User: The target is an ACT domain-containing protein from Planctomycetota.

Target sequence: MPIVKQLTILLENSPGSLSNVCSALASKDINILAMSVLDTIDSGLIRMVVDDHEHAVSILKEAGLNVIETDVLSLEMTHKPGTLAEITKQLSKARINIEYAYVSVPPGDGQSIGIFWVSNLKKASEMLEG

Starting minibinder: HRRLTVKEARERTREWVIEEYGKDNPDLFIIVEPASQDWGRNEYVFGVFVMTKKGFEGIDLRVKADRSVEVL

Predicted complex (target, then binder):
């Protein structure tokens, strides 16, 4: 099942804001598996997938942050040329738009994690589970 | 006939927030973030960060196939 929870928070564009969030999560042994930072006018929109989603959301809410939870695709990808091209080709054949995506290099095991939010999440999940 | 797209639903969400909050908040700041979707019903749920004179508020909104908006 490749559907997982993503959390989204809005932080001030100031030195230390992101570091404080990352440190708070690290102090509770929560790993950030993938993260994307989007700059807005006065703020940074932070999307992340973590290994303990519910605990992370609780920590961030207790810190006074509003947290948006989103269902996204999480795909482990082999570090080989063409892996991302194949995934995106499969989605395109099914007429599924990728609305956003981000990737990270996972610690310790050599596989990337790709996070995708798509126009038809259910269809994408069913297609990719085969 | 024509399916409501996520882009259209996001725009509808932003419009709804402006309609509901804009009179009392002339410098309204809005971020619309997708939360979930139901392809079969052609519905989308968005989480919204909105800055009002009282501070940031979080609102969850559903946009339905007919473009109506429901507060969750």
């Amino acid at each position: 099942m490749p559907i997982v929870k993503q959390l989204t928070i809005l932080l001030e564009n100031s030195p230390g804001s992101l570091s404080n969030v990352c440190s708070a999560l690290a102090s509770k042994d929560i790993n950030i598996l993938a993260m994307s930072v989007l700059d807005t006018i006065d703020s940074g929109l932070i999307r992340m997938v973590v290994d303990d989603h519910e605990h992370a959301v609780s920590i961030l809410k207790e810190a006074g942050l509003n947290v948006i939870e989103t269902d996204v695709l999480s795909l482990e990808m082999t570090h080989k040329p063409g892996t991302l091209a194949e995934i995106t080709k499969q989605l395109s054949k099914a007429r599924i738009n990728i609305e956003y995506a981000y990737v990270s290099v996972p610690p310790g095991d050599g596989q990337s994690i790709g996070i995708f939010w798509v126009s038809n999440l259910k269809k994408a999940s069913e297609m990719l589970e085969g | 006939h024509r399916r409501l797209t996520v882009k259209e639903a996001r725009e509808r969400t932003r419009e709804w927030v402006i309609e509901e909050y804009g009179k009392d908040n002339p410098d309204l700041f809005i971020i619309v973030e997708p939360a979930s979707q139901d392809w079969g019903r052609n519905e989308y749920v968005f989480g919204v960060f909105v800055m009002t004179k009282k501070g940031f508020e979080g609102i969850d909104l559903r946009v339905k196939a007919d473009r109506s908006v429901e507060v969750l």

Advisor: All structures and outcomes here are computed, not measured, with each effect judged by comparing predicted interfaces.

User: The first candidate is E33G. The binder's Glu33, in strand 1, forms a salt bridge with target Arg47, hydrogen-bonds to Thr8 and rests against Thr8 and Ile68. What happens?

Advisor: It scores far below the starting design, which remains the template. No reliable binding pose emerges, probably because glycine gives up both the charge pairing and the packing.

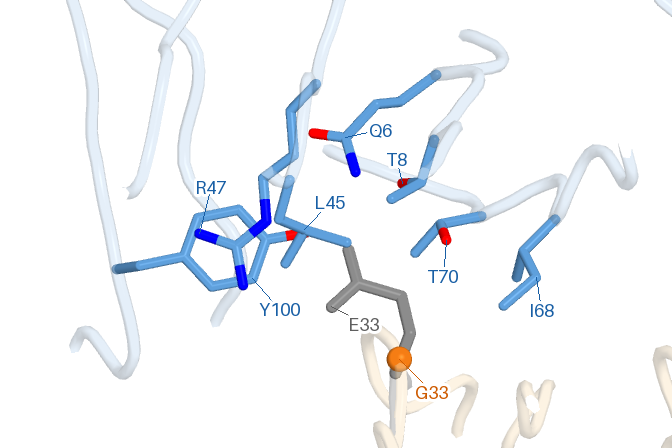
E33G is laid onto the earlier pose, with the old side chain gray, the new residue orange and target residues, including Thr8, Arg47 and Ile68, blue. Each close-up shows one of several predicted models, with close polar atoms joined by dashes; a bond that most other predictions lack is treated as absent in the text.

User: Next door, binder Pro34 lies against target Trp117 and makes a backbone hydrogen bond to Thr70. How does P34N fare?

Advisor: This is expected to be a much weaker binder, and its placement is uncertain. Asparagine may be a poor substitute for a rigid ring resting on an aromatic side chain.

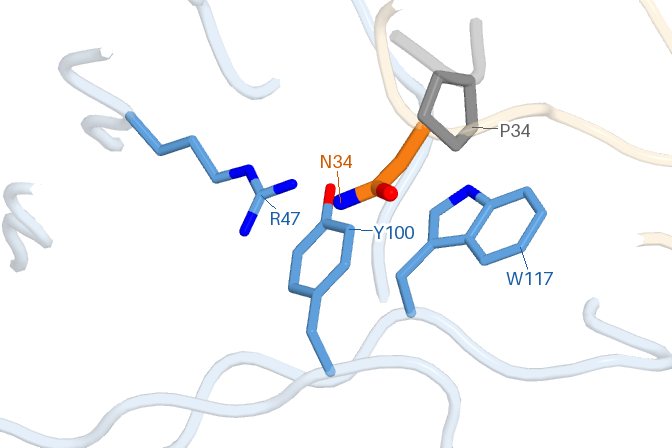
P34N is overlaid on the earlier pose near target Arg47, Tyr100 and Trp117.

User: What about K54D, in a binder loop where Lys54 has no consistent contact with the target?

Advisor: It scores about level with the template and is not kept. Asp54 finds no lasting partner either, which likely explains why reversing the charge matters so little.

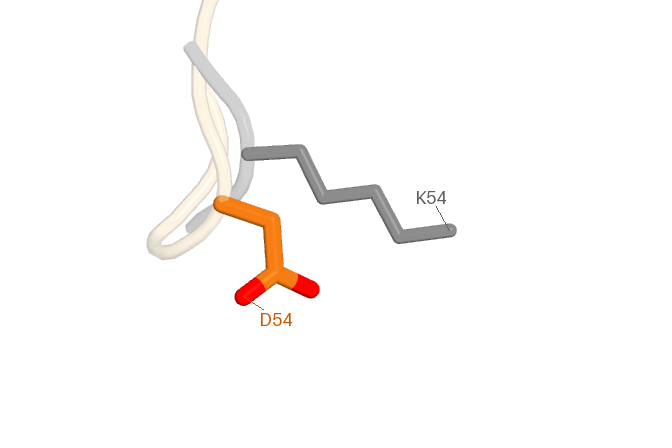
K54D is shown with the old binder laid onto the new pose and no target residue close enough to draw.

User: Binder Glu57, in strand 3, only grazes target Asn66. What does E57T do?

Advisor: The result is essentially unchanged, so the template stays. Thr57 also just brushes Asn66. Elsewhere, binder Phe29 settles against target Thr40, without evident benefit.

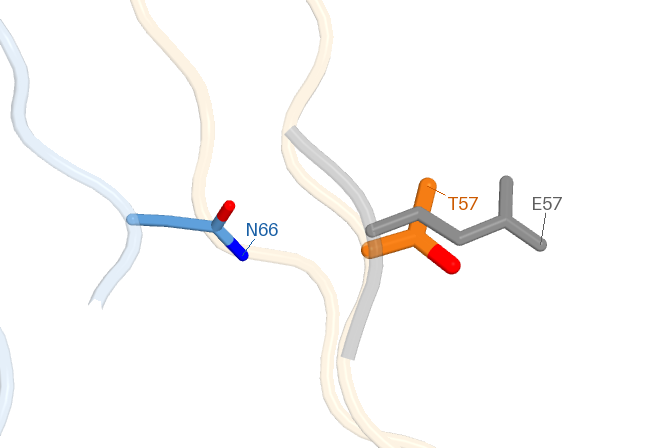
E57T appears beside target Asn66.

User: And E57H, putting a ring at that same glancing contact?

Advisor: Again the candidate scores on a par with the template. His57 hardly reaches target Asn66, suggesting that this side chain is too peripheral to count for much.

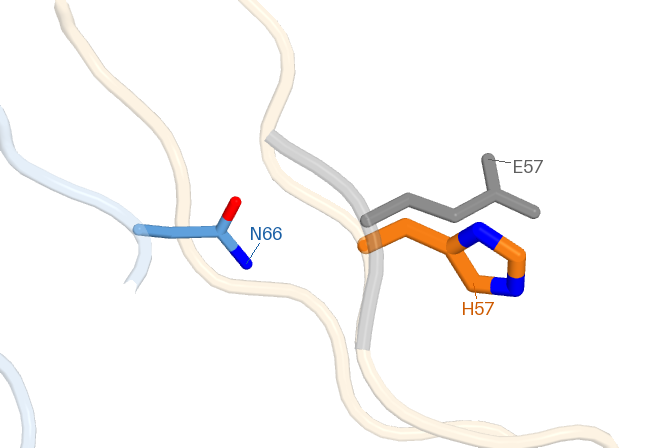
E57H is drawn with target Asn66.

User: Binder Gly58 also has only a faint contact with target Asn66. How does G58R compare?

Advisor: It falls far below the template, with no dependable pose. A long, charged side chain may not fit where strand 3 approaches the target, though the contacts alone don't establish that.

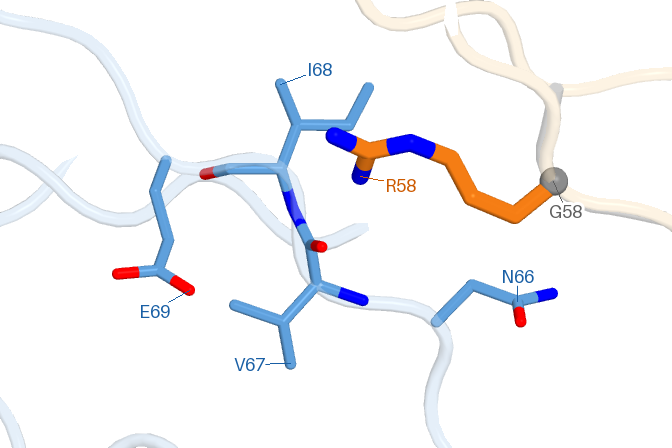
G58R is placed on the earlier pose near target Asn66, Val67, Ile68 and Glu69.

User: In the same strand, binder Phe56 leans on target Leu10. What comes of F56V?

Advisor: This candidate is expected to be a stronger binder and becomes the template. Val56 loses the Leu10 contact but makes a backbone hydrogen bond to target Asn66. Valine is smaller and favors strand conformations, which may let the backbone settle closer.

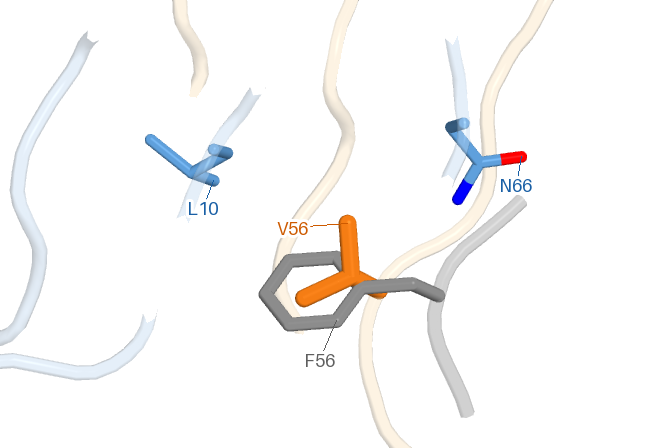
F56V is shown with target Leu10 and Asn66.

User: Back in strand 1, binder Ile31 nestles against target Leu10 and Leu45. What about I31K?

Advisor: It scores far below the new template, and the binder cannot be placed with confidence. The likely cost is pushing a charge against hydrophobic leucines.

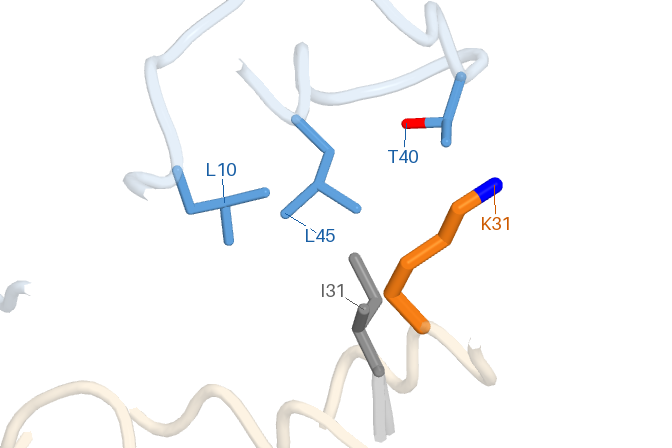
I31K sits near target Leu10, Thr40 and Leu45.

User: P34L puts a hydrophobic side chain where the binder's proline meets target Trp117 and Thr70. How does that go?

Advisor: A much weaker binder is predicted, with no settled pose. Hydrophobicity alone apparently cannot replace proline's shape or its restraint on the backbone.

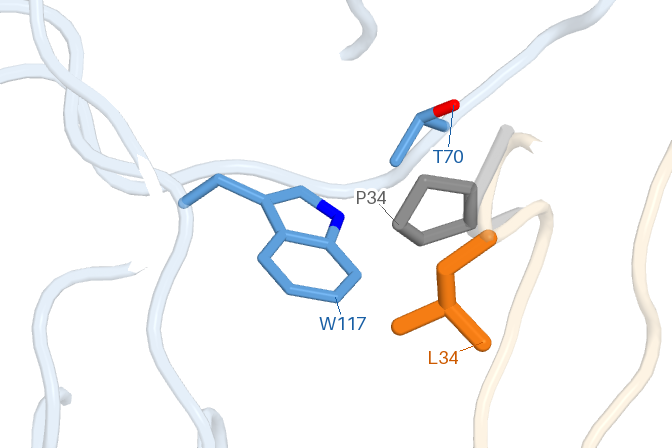
P34L is drawn beside target Thr70 and Trp117.

User: And P34K, with a long, positive side chain at that Trp117 contact?

Advisor: This too lands far below the template and lacks a trustworthy pose. Lysine can pair with aromatic rings, but its flexibility probably suits this site poorly.

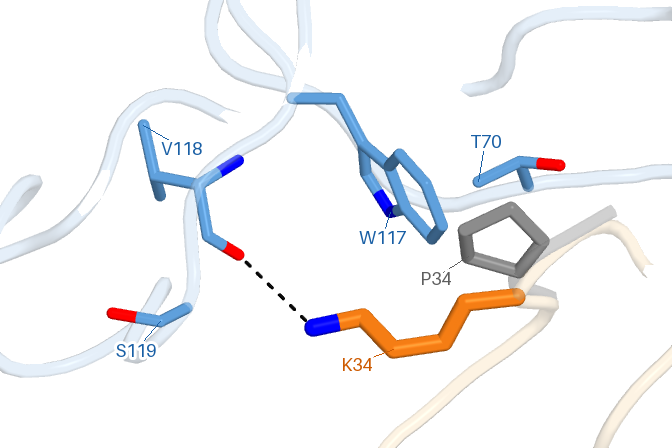
P34K appears with target Thr70, Trp117, Val118 and Ser119.

User: In helix 1, binder Val6 touches target Glu99, Trp117 and Ser119. What does the mutation V6L do?

Advisor: It is expected to give a weaker binder, so valine stays. Leu6 still meets Glu99 and Trp117 but loses Ser119, suggesting that the compact valine fits this surface better.

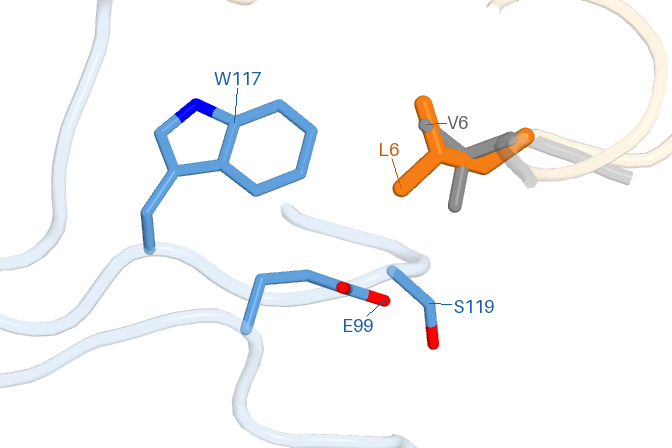
V6L is shown against target Glu99, Trp117 and Ser119.

User: I31Y replaces the binder's isoleucine on target Leu10 and Leu45 with an aromatic residue. Where does it rank?

Advisor: Far below the template, and no convincing pose is found. Taken with the lysine result, this suggests the site prefers a nonpolar side chain of moderate size.

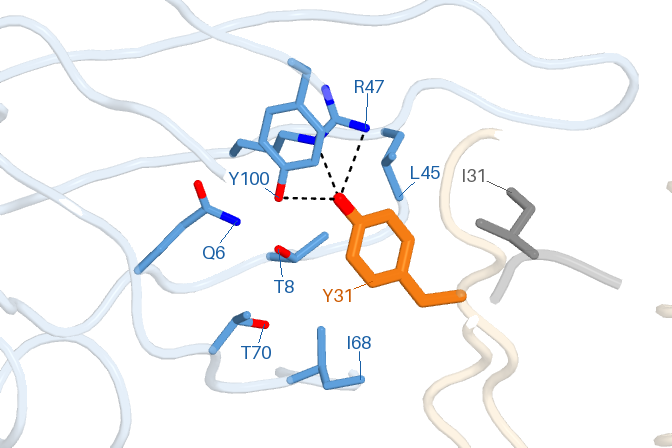
I31Y is drawn among target residues including Thr8, Leu45, Arg47 and Ile68.

User: What if the binder's Pro34, by target Trp117 and Thr70, becomes something small, as in P34A?

Advisor: That is also expected to be a much weaker binder, with its position unresolved. Polar, hydrophobic, charged and small replacements all fare badly, which points to the proline ring itself.

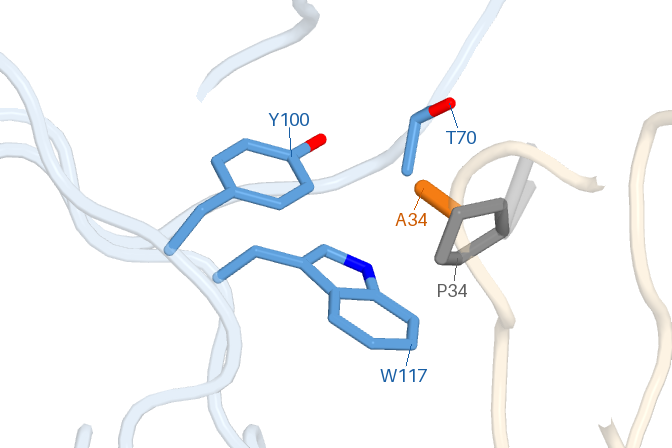
P34A is shown near target Thr70, Tyr100 and Trp117.

User: Binder Gln37, in strand 1, hydrogen-bonds to the backbone of target Val118 and Leu121 and lies against Leu121. How about Q37R?

Advisor: The candidate scores far below the template and has no reliable pose. Glutamine's amide can both donate and accept hydrogen bonds, whereas arginine's longer side chain only donates, so it probably cannot match that stretch of backbone.

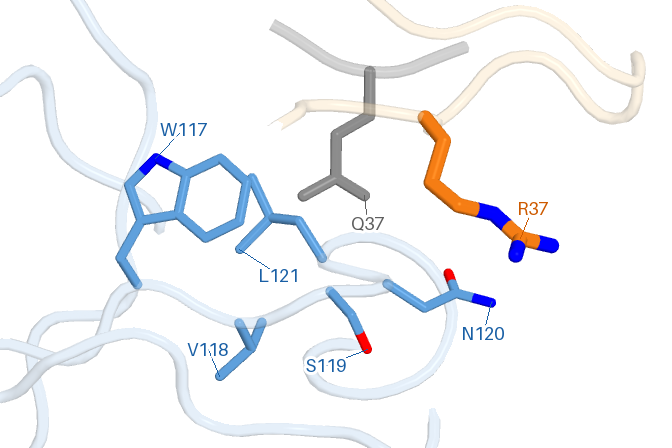
Q37R appears with target Trp117, Val118, Ser119, Asn120 and Leu121.

User: E33Y changes the binder glutamate that pairs with target Arg47 and touches Thr8 and Ile68. What is predicted?

Advisor: A much weaker binder, again without a clear placement. Neither glycine nor tyrosine substitutes here, consistent with a need for negative charge beside Arg47, although size may matter too.

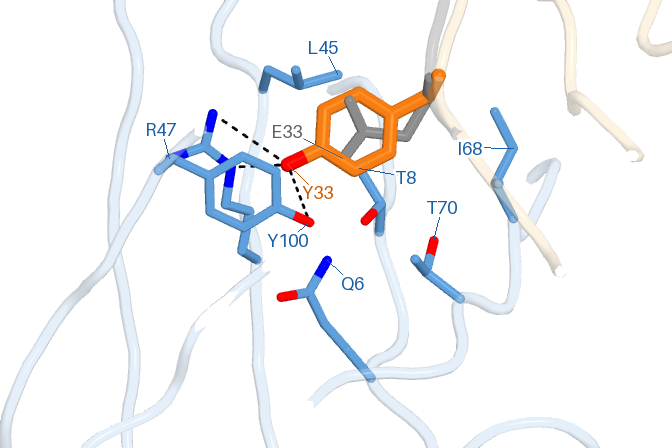
E33Y is drawn with target residues including Thr8, Arg47 and Ile68.

User: Binder Asp60, in strand 3, makes no persistent contact with the target. What does D60Y do?

Advisor: It scores far above the template and replaces it, carrying F56V along. Tyr60 lies against target Ile68 and hydrogen-bonds to the backbone of Glu69. Binder Pro34 also gains contact with target Tyr100, and binder Gly58 forms a backbone hydrogen bond to target Asn66. Tyrosine's reach, nonpolar ring and polar tip plausibly anchor this strand and help seat the wider interface.

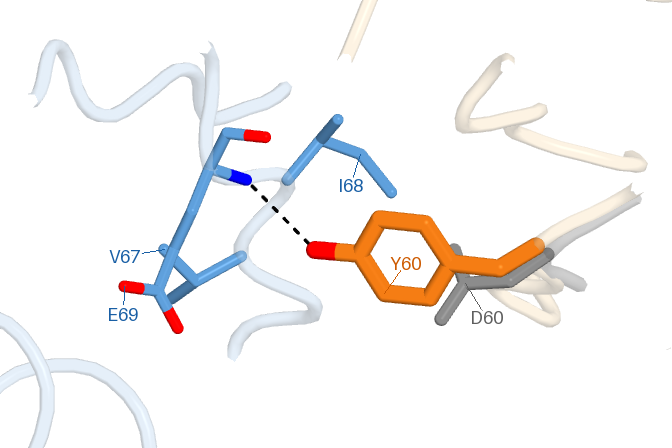
D60Y is shown beside target Val67, Ile68 and Glu69.

User: In strand 1, binder Phe29 only skims target Thr40. How does F29R fare?

Advisor: It is expected to be a stronger binder, and the mutation joins the template. Arg29 rests against target Asp42 and forms a salt bridge with it, so the gain likely comes from turning an underused ring into a complementary charge.

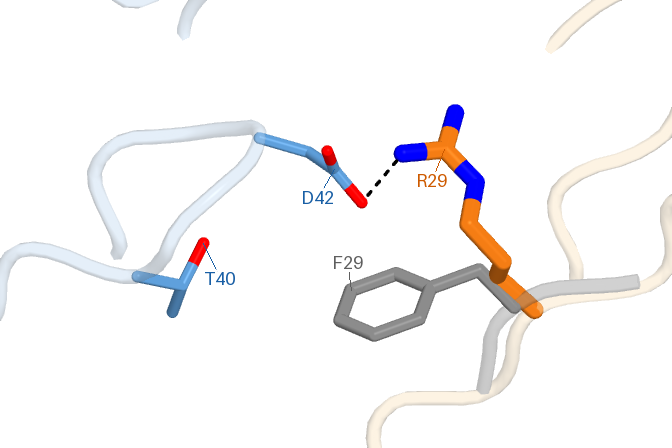
F29R appears with target Thr40 and Asp42.

User: What about R29K, at that same contact with target Asp42?

Advisor: The two score about equally, so arginine stays. Lys29 keeps the salt bridge without the packing, suggesting that positive charge is what matters most.

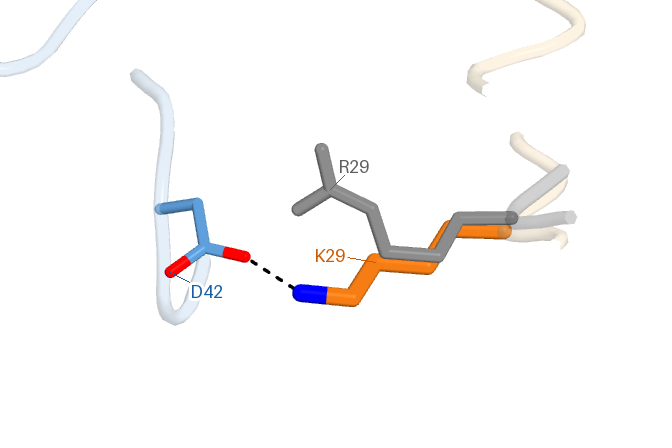
R29K is drawn next to target Asp42.

User: Binder Ala35, in strand 1, shares a backbone-to-backbone hydrogen bond with target Asp71. What follows from A35M?

Advisor: It scores far below the template. Met35 keeps that bond and reaches target Ile68 and Glu69, but binder Tyr60 loses its contacts with both, and binder Pro34 loses target Tyr100. Methionine seems to compete for the space that the tyrosine uses more productively.

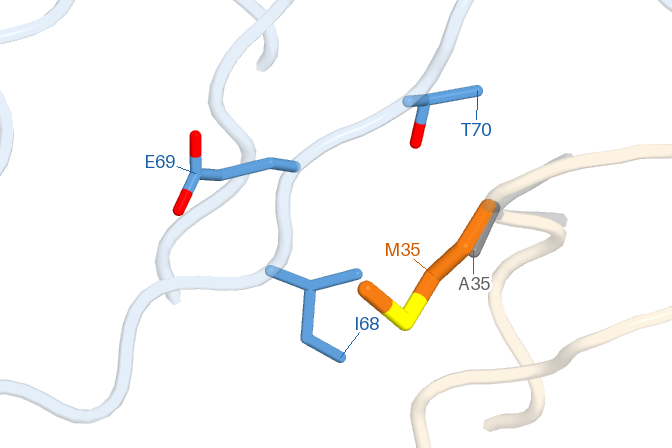
A35M is shown with target Ile68, Glu69 and Thr70.

User: Which design is best overall?

Advisor: The template carrying F56V, D60Y and F29R, which has a confidently predicted interface and is expected to be a much stronger binder than the start.

Its sequence: HRRLTVKEARERTREWVIEEYGKDNPDLRIIVEPASQDWGRNEYVFGVFVMTKKGVEGIYLRVKADRSVEVL

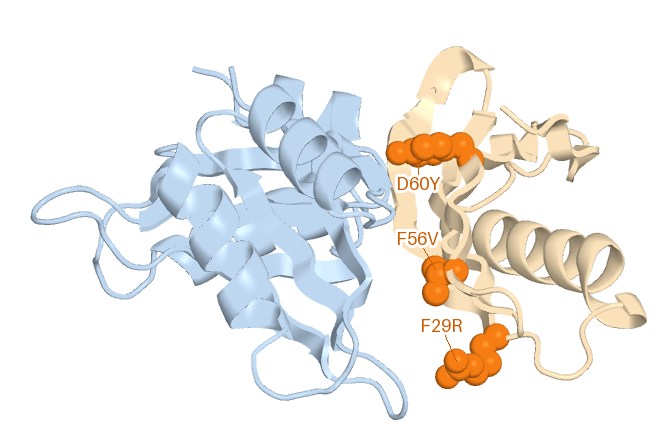
The whole final complex shows the target in pale blue and the binder in pale orange, with side chains that differ from the start as orange spheres.

User: So what does this target want from a binder?

Advisor: The predictions favor a closely fitted strand 1. That means a medium-sized hydrophobic residue at binder position 31 for target Leu10 and Leu45, glutamate at 33 for target Arg47, and proline at 34 against target Tyr100 and Trp117. They also favor a small residue at 35, whose backbone pairs with target Asp71, and glutamine at 37 for the backbone of target Val118 and Leu121.

Around that core, they favor a positive charge at binder position 29 facing target Asp42, compact valines at 6 and 56, and tyrosine at 60 over target Ile68. In the modelled complex, binder Phe49 also covers the patch around target Leu10, Leu45 and Ile68, and binder Arg10 pairs with target Glu99, though no candidate tests either. Binder positions 54 and 57 tolerate the mutations tried.

The predictions argue against replacing the binder's Glu33 or Pro34, putting lysine or a bulky aromatic at 31, introducing arginine at 37 or 58, or adding a long side chain at 35 that could displace Tyr60.